User: The target is a bacterial polyketide cyclase: MKEYKASTTIRASPEKIWTILIDGASWPQWDPSCEKIEGRIAPGEKLKAFTKLSPGRAFPVKVSEFVPHQKMTWTGGMPLGLFKGVRTFTLTPRGDQVEFTLHEVFSGPMLALIGGSIPDMSDAFQKFVEGLKRRAET

The starting design is a 90-residue minibinder: SLHERSLAQMLARINAEIRRLDEQVPDPVRRRALNIKLYGQTQGIQIFYLAYMEKKAKSLGVSPAEIARGKRLARRGFKGILAKIRRRIQ

In silico complex, binder last:
């Protein structure tokens, strides 16, 4: 299992943060690692994420959980559970602020073979949550 | 070797799914539809594995001849399993 996590506290409503998160076309304006998101961020939809960490490569994902203003989950990988990446976006109210967490877990028997090709996302995840905070707090 | 074990694990997982469909999906219309889906998934797994195996072998300094041999062995394994699935679609 391989895991990445970043969190920040945002002075904005859960609804405002959510509106920013589901607007895939605007992600490059606030996430410095995002090249683009193709597809609609909505329940059950399939998306293609393009990251500057792997230029020119599309990462197909499915929106597998979608609870407005609270949580969404993107799932990608290989069929039959051979390799799986699960990315979770979570909003947790903390008084007059919201704690946002970006979390990704890689798993499956092929992780031993392909895990070395997964870029270190620690810095990118930190910049993601900082960019989201800045965008939401303006 | 790691890549040989990974190929074997992939083929074994696909074979197990073929058997599961045979044993657990009695409706022949539904079983055929699931085998069609499995065929497409298996093609995608093959494409990914061949591309990744070549990239990994090059990074480790494996000779072009050994890479070509590894690709032929993998293609042969996937050809066999795709034929098994195809027979369940026809």
């Amino acid at each position: 299992m391989k895991e990445y996590k970043a969190s920040t506290t945002i002075r904005a409503s859960p609804e405002k943060i959510w509106t920013i998160l589901i607007d895939g076309a605007s992600w490059p304006q606030w996430d410095p690692s995002c090249e683009k998101i193709e597809g609609r961020i909505a329940p059950g939809e399939k998306l293609k994420a393009f990251t500057k960490l792997s230029p020119g490569r599309a990462f197909p994902v499915k929106v597998s959980e979608f609870v407005p203003h609270q949580k969404m989950t993107w799932t990608g990988g290989m069929p039959l559970g051979l390799f799986k990446g699960v990315r979770t976006f979570t909003l947790t109210p903390r008084g007059d602020q919201v704690e946002f967490t970006l979390h990704e877990v890689f798993s499956g028997p092929m992780l031993a073979l392909i895990g070395g090709s997964i870029p270190d996302m620690s810095d990118a995840f930190q910049k993601f949550v900082e960019g989201l905070k800045r965008r939401a707090e303006t | 070797s790691l890549h040989e074990r990974s190929l074997a694990q992939m083929l074994a997982r696909i074979n197990a799914e073929i058997r599961r469909l045979d044993e657990q999906v009695p409706d022949p219309v539904r079983r055929r539809a699931l085998n069609i889906k499995l065929y497409g998934q298996t093609q995608g797994i093959q494409i990914f594995y061949l591309a990744y195996m070549e990239k990994k072998a090059k990074s480790l300094g494996v000779s072009p001849a050994e890479i070509a041999r590894g690709k032929r062995l993998a293609r042969r394994g996937f050809k066999g399993i795709l034929a098994k699935i195809r027979r369940r679609i026809q």

How does it sit on the target?

Model: Every structure and binding outcome here comes from computation, not experiment. Two binder helices cover a largely hydrophobic site formed by a target loop, M78 to L82, and a helical stretch around target M110 and L113.

On the binder's first helix, L2 and S6 touch target L113, M10 lies against target L82 and M110, and E17 meets target L80, whose backbone accepts a hydrogen bond from binder R13. On the second, L38, Q41, I45 and F48 line the target loop and Y49 meets target L113, while binder Y52 rests against target L113 and I114 and hydrogen-bonds to S117 and the L113 backbone.

User: My claim is that the I45V/Y52L variant binds better than the start. Agree or disagree?

Model: Disagree; it's predicted to be about equal. The shorter V45 keeps target M78 and L82 but loses P79. L52 gives up tyrosine's hydrogen bonds and touches only target I114. Binder M10 gains target P109, while binder L2 and S6 leave L113. The start remains the working design.

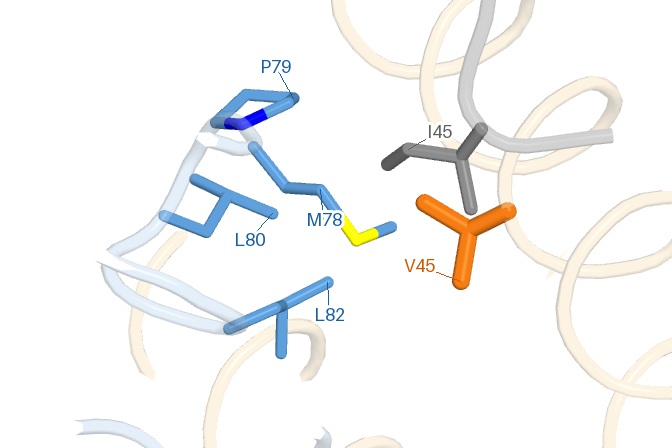
I45V is shown with the old side chain gray, the new one orange, and target M78, P79, L80 and L82 blue. These views use one predicted model apiece and draw its polar contacts as dashes; the text counts only contacts that most of the models share.

User: Does Y52V make the association less stable?

Model: No, the modelled association becomes more stable. Valine loses the hydrogen bonds but nestles against target M110, L113 and I114. Binder S6 and M10 gain target P109, and binder L2 moves from target L113 to A112, while binder L38 and I45 loosen on the loop. The benefit may come from this overall resettling. Y52V enters the working design.

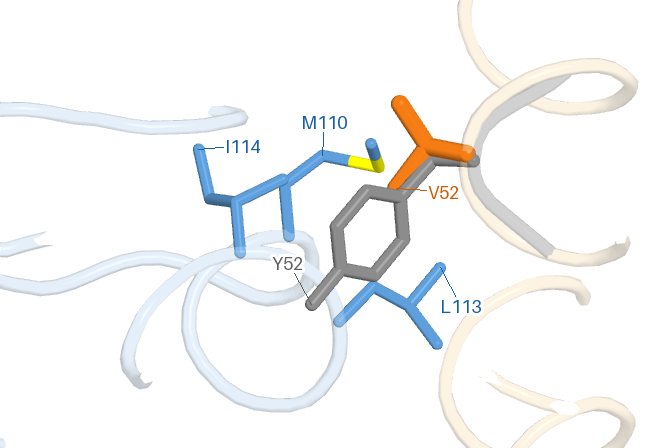
Y52V is shown beside target M110, L113 and I114, with the old binder laid onto the new pose.

User: How would you rate M10W for binding?

Model: Very harmful, the predictions suggest. M10 fits among target L82, P109 and M110, and with tryptophan the binder cannot be placed reliably. The rigid double ring is probably too large for the space between the target's loop and helix. M10 stays.

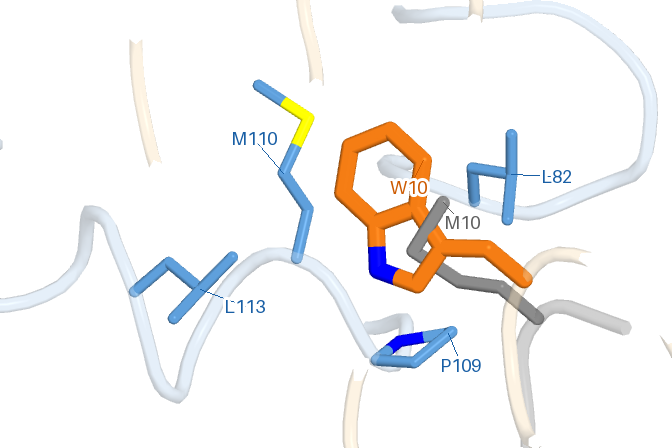
M10W is shown among target L82, P109, M110 and L113.

User: Hypothetically, would R13P make binding worse or better?

Model: Neither, as computed. R13 hydrogen-bonds to the backbone of target L80 and G81 and touches L82 and P109; proline keeps only L82. Binder L2 also loses target A112, and binder S6 its hydrogen bond to P109. The contacts don't explain why these losses, and a proline in a helix, are tolerated. R13 is retained.

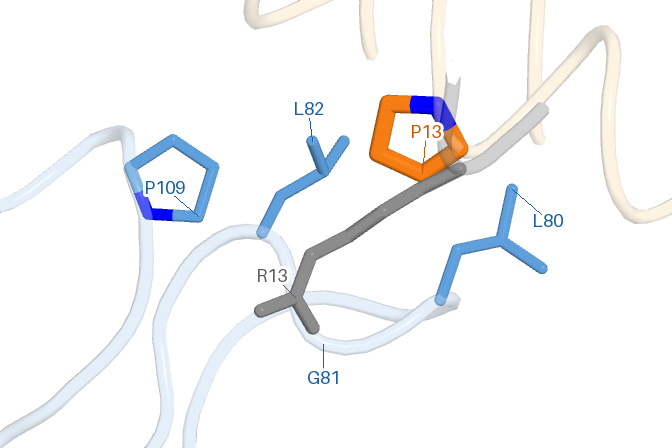
R13P is shown near target L80, G81, L82 and P109.

User: Suppose I claim L38P binds better than the working design. Do you agree?

Model: I disagree; it's predicted to bind far worse. L38 only grazes target L80, yet the variant has no dependable bound structure. Proline lacks the backbone hydrogen that a helix relies on, so it probably disrupts the second helix here. L38 stays.

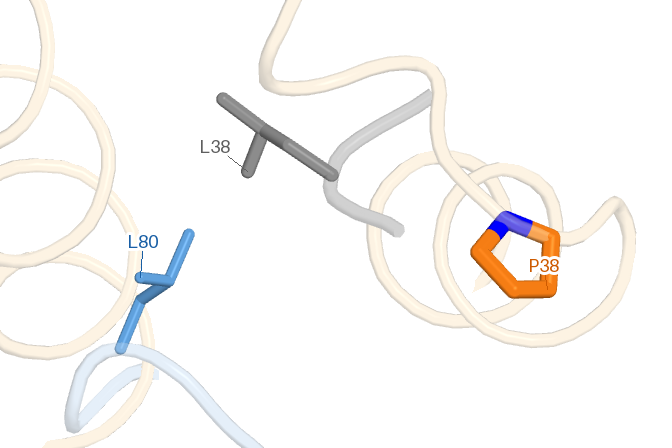
L38P is shown near target L80, with the variant laid onto the earlier design's pose.

User: Does M10E/F48I destabilize the association?

Model: Yes, it's expected to be far less stable. M10 and F48 together cover target M78, L82, P109 and M110, and no trustworthy arrangement emerges for their replacements. Burying a charged glutamate in that oily patch is a plausible cause, though neither mutation is tested alone. Both are dropped.

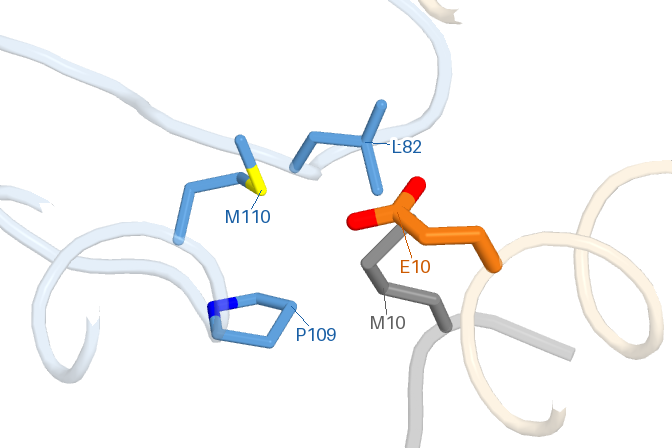
M10E is shown with target L82, P109 and M110.

User: Rate Q9Y/Q41Y as a change to binding.

Model: Most likely harmful, by prediction. Y9 touches target P109 as glutamine does. Y41 keeps target P79, adds a hydrogen bond to its backbone, and reaches L80 and L82. However, binder R13 loses target P109 and binder V52 loses target M110, so the rings may gain local contact at the expense of the wider fit. Both glutamines stay.

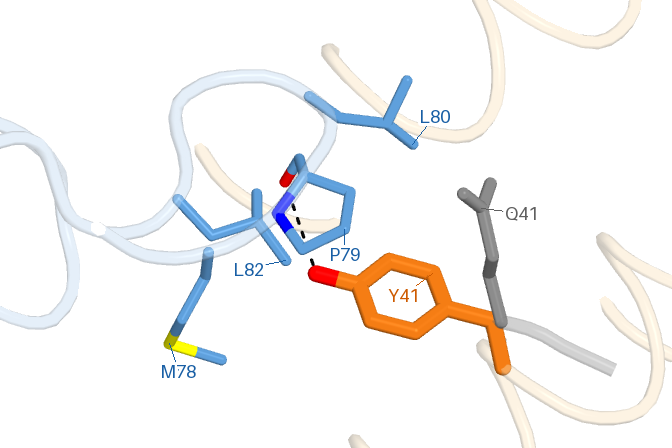
Q41Y is shown against target M78, P79, L80 and L82.

User: Would S6T make this a worse binder or a better one?

Model: Better, in the model. Threonine keeps target L113 but loses serine's hydrogen bond to the target P109 backbone. Binder L2 returns from target A112 to L113, and binder I45 gains contact with target M78. The added methyl group plausibly suits these nonpolar surroundings. S6T joins Y52V in the working design.

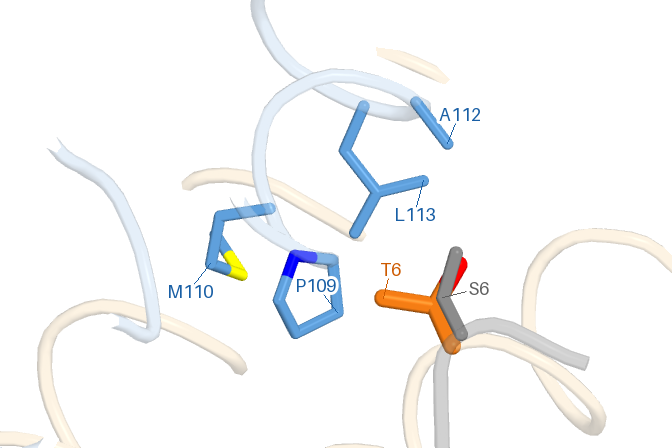
S6T is shown beside target P109, M110, A112 and L113.

User: Next claim: the reversal V52Y improves on the working design. Agree or disagree?

Model: Disagree; predicted binding is worse. V52 touches target L113 and I114, whereas tyrosine now reaches only I114, without its original hydrogen bonds. Binder L2 also loses target L113. In this setting the ring seems to seat poorly against the target helix, so V52 stays.

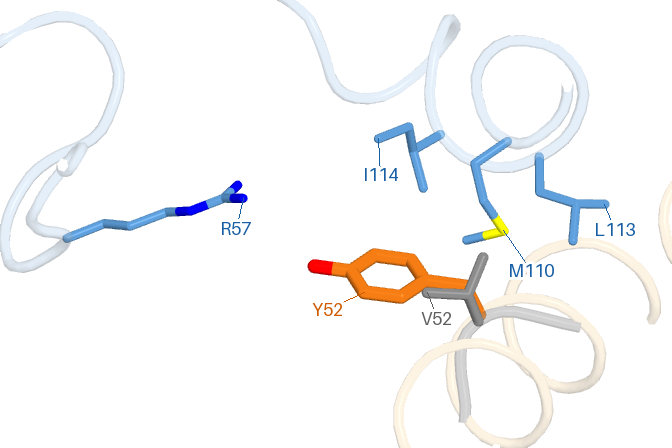
V52Y is shown with target R57, M110, L113 and I114.

User: Does L38Q make the complex less stable?

Model: No, computed stability is about the same. Leucine's faint contact with target L80 gives way to no lasting contact. Since helix-friendly glutamine is tolerated, the proline result here probably reflects backbone damage more than a lost side chain. The working design is unchanged.

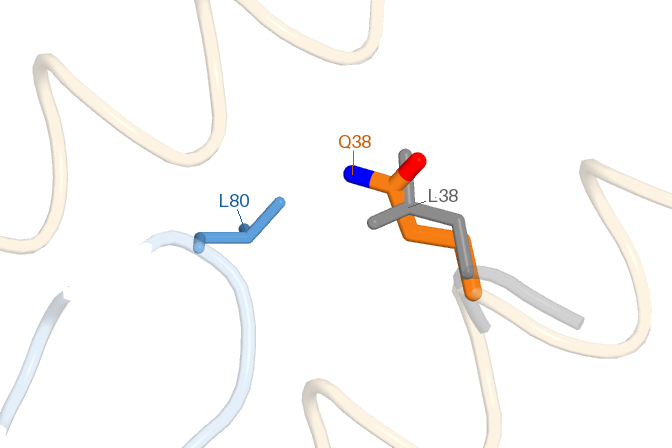
L38Q is shown near target L80.

User: What is your rating of M10V/F48T?

Model: Beneficial, according to the predictions. V10 keeps methionine's contacts with target L82 and M110. T48 keeps target M78 but gives up phenylalanine's reach to M110, and binder I45 gains target P79. Smaller side chains may let the helices settle more snugly, though the credit can't be divided. Both enter the working design.

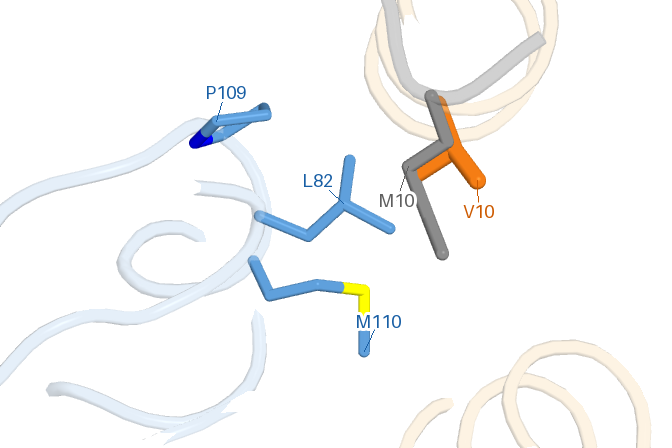
M10V is shown among target L82, P109 and M110.

User: Hypothetically, is binding worse or better with L2F/M53V?

Model: Neither, as modelled. F2 touches target L113 just as leucine does, and V53, like methionine, only brushes it. Binder H3 gains contact with that same residue while binder K56 loses it, which looks like an even trade. Neither mutation is kept.

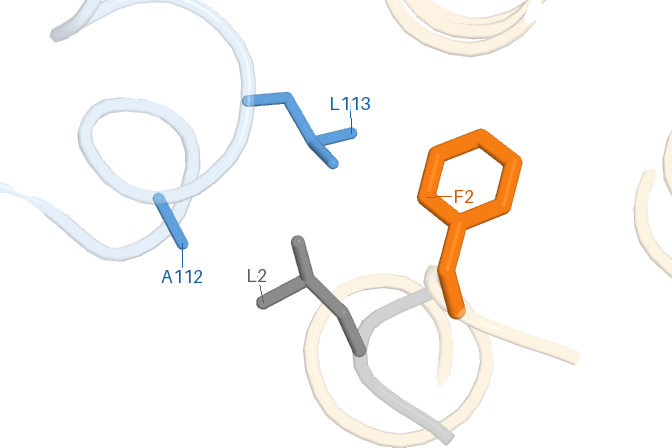
L2F is shown beside target A112 and L113.

User: I claim L2I/V52Y is a better binder than the working design. Agree or disagree?

Model: Agree, it's predicted to bind better. I2 meets target A112 in place of L113. Y52 loses valine's contact with target M110 but holds L113 and I114, and binder K55 gains a hydrogen bond to target S117. Given the earlier V52Y result, tyrosine's value apparently depends on its surroundings, perhaps I2 or the smaller residues at 10 and 48. Both mutations are carried forward.

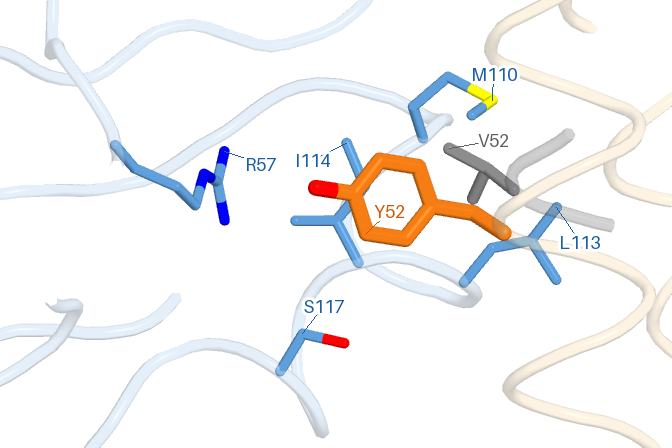
V52Y is shown with target R57, M110, L113, I114 and S117.

User: Does E17F make the association less stable?

Model: Yes, far less stable in the prediction. Both glutamate and phenylalanine lie against target L80, so the contacts don't explain the drop. A nearby leucine is no guarantee that a hydrophobic replacement helps. E17 stays.

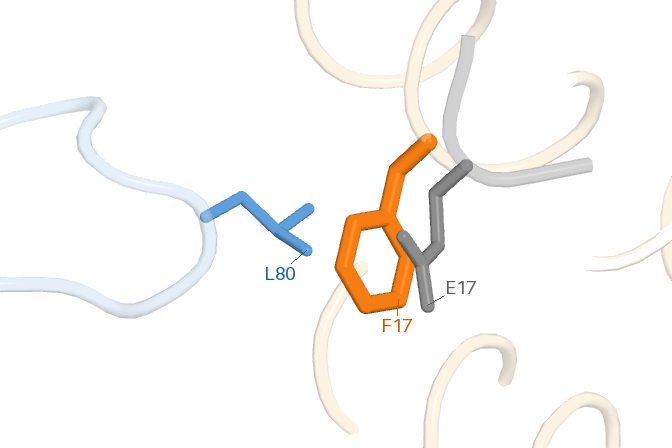
E17F is shown next to target L80.

User: Rate R13N/K56F for its effect on binding.

Model: Most likely neutral, as computed. N13 keeps the hydrogen bond to the target L80 backbone and the contact with L82, but loses G81 and P109. F56 touches target L113 as lysine does, and binder Y52 gains target M110. Arginine's long reach again appears dispensable, but the working design is unchanged.

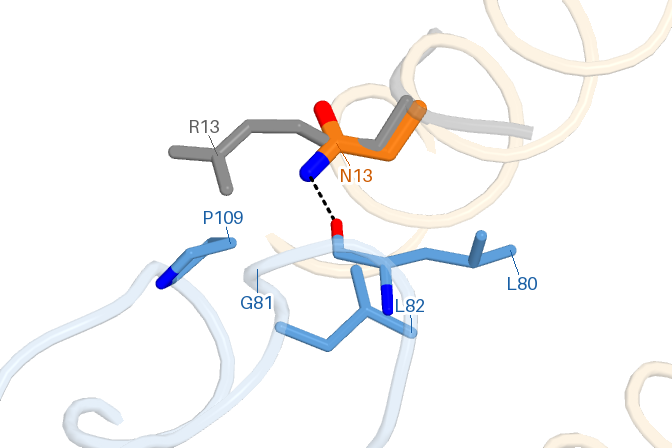
R13N is shown near target L80, G81, L82 and P109.

User: Would I14R make binding worse or better?

Model: Far worse, by prediction. I14 rests against target L80, and with arginine no reliable complex emerges. A long, charged side chain probably spoils this hydrophobic contact or the binder's own packing. I14 is retained.

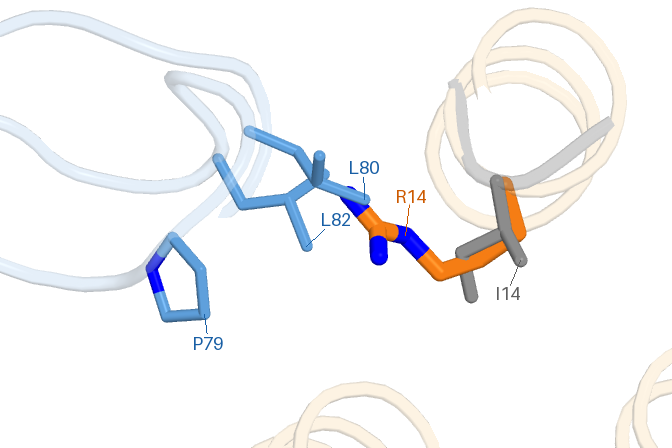
I14R is shown with target P79, L80 and L82, the variant laid onto the earlier design's pose.

User: Agree or disagree that Y49F binds better than the working design?

Model: Disagree; it's expected to be about equal. Either ring lies against target M110 and L113, which suggests that the hydroxyl adds little. Y49 stays.

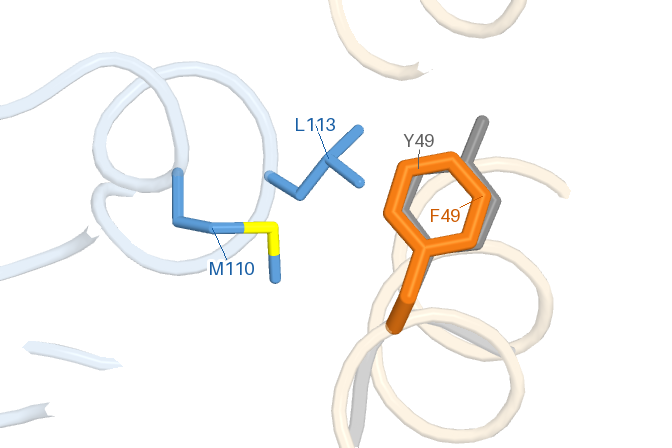
Y49F is shown against target M110 and L113.

User: Does T6V destabilize the complex?

Model: No, modelled stability is about the same. Valine has nearly threonine's shape and touches the same target residues, M110 and L113. Together with S6T, this suggests that a small branched side chain matters more here than a hydroxyl. T6 stays.

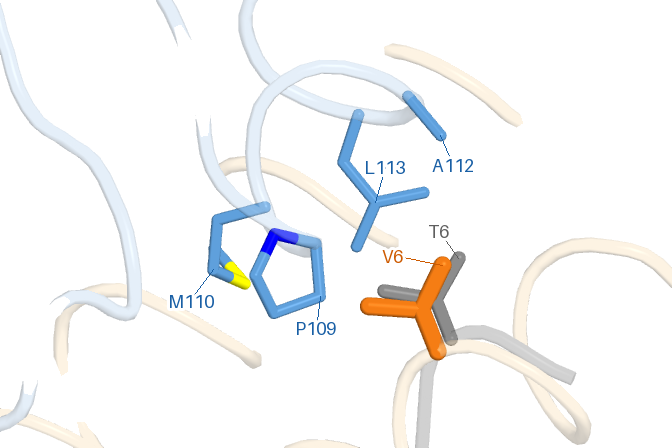
T6V is shown beside target P109, M110, A112 and L113.

User: Which design comes out best overall?

Model: The working design after L2I/V52Y: SIHERTLAQVLARINAEIRRLDEQVPDPVRRRALNIKLYGQTQGIQITYLAYMEKKAKSLGVSPAEIARGKRLARRGFKGILAKIRRRIQ

It differs from the start by L2I/S6T/M10V/F48T, with position 52 back at tyrosine. It is predicted to bind far better than the start, and its interface is modelled with confidence.

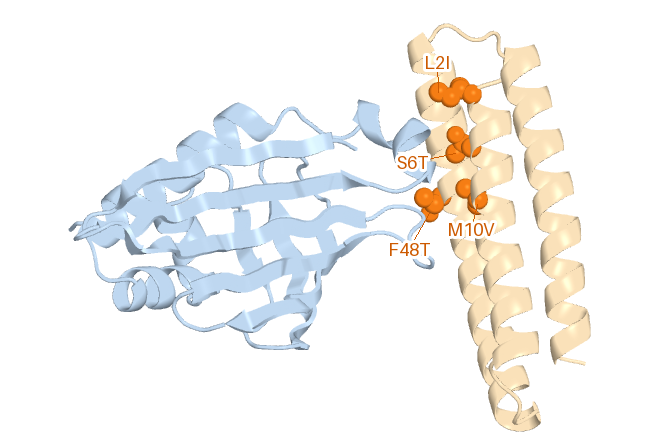
The whole final complex is shown with the target pale blue, the binder pale orange, and side chains that differ from the start as orange spheres.

User: What does this target want from a binder?

Model: The predictions favor two intact helices presenting compact, uncharged side chains to the middle of the hydrophobic site. That means threonine or valine at binder position 6 against target M110 and L113, and V10 paired with T48 against target L82, M110 and M78. Binder I14 and I45 supply nonpolar contact with the target loop, while tyrosine or phenylalanine at 49 covers the target helix. Position 52 depends on context: valine is favored in the earlier designs, while tyrosine does well alongside I2, V10 and T48.

Around that center, the predictions favor keeping binder E17 and the Q9 and Q41 pair. Binder R13 and K55 provide hydrogen bonds, though position 13 tolerates losing its own.

They disfavor tryptophan at 10, arginine at 14, phenylalanine at 17, proline at 38, and the pairs M10E/F48I and Q9Y/Q41Y. Overall, predicted binding seems to depend more on a close fit across both helices than on added bulk or extra hydrogen bonds.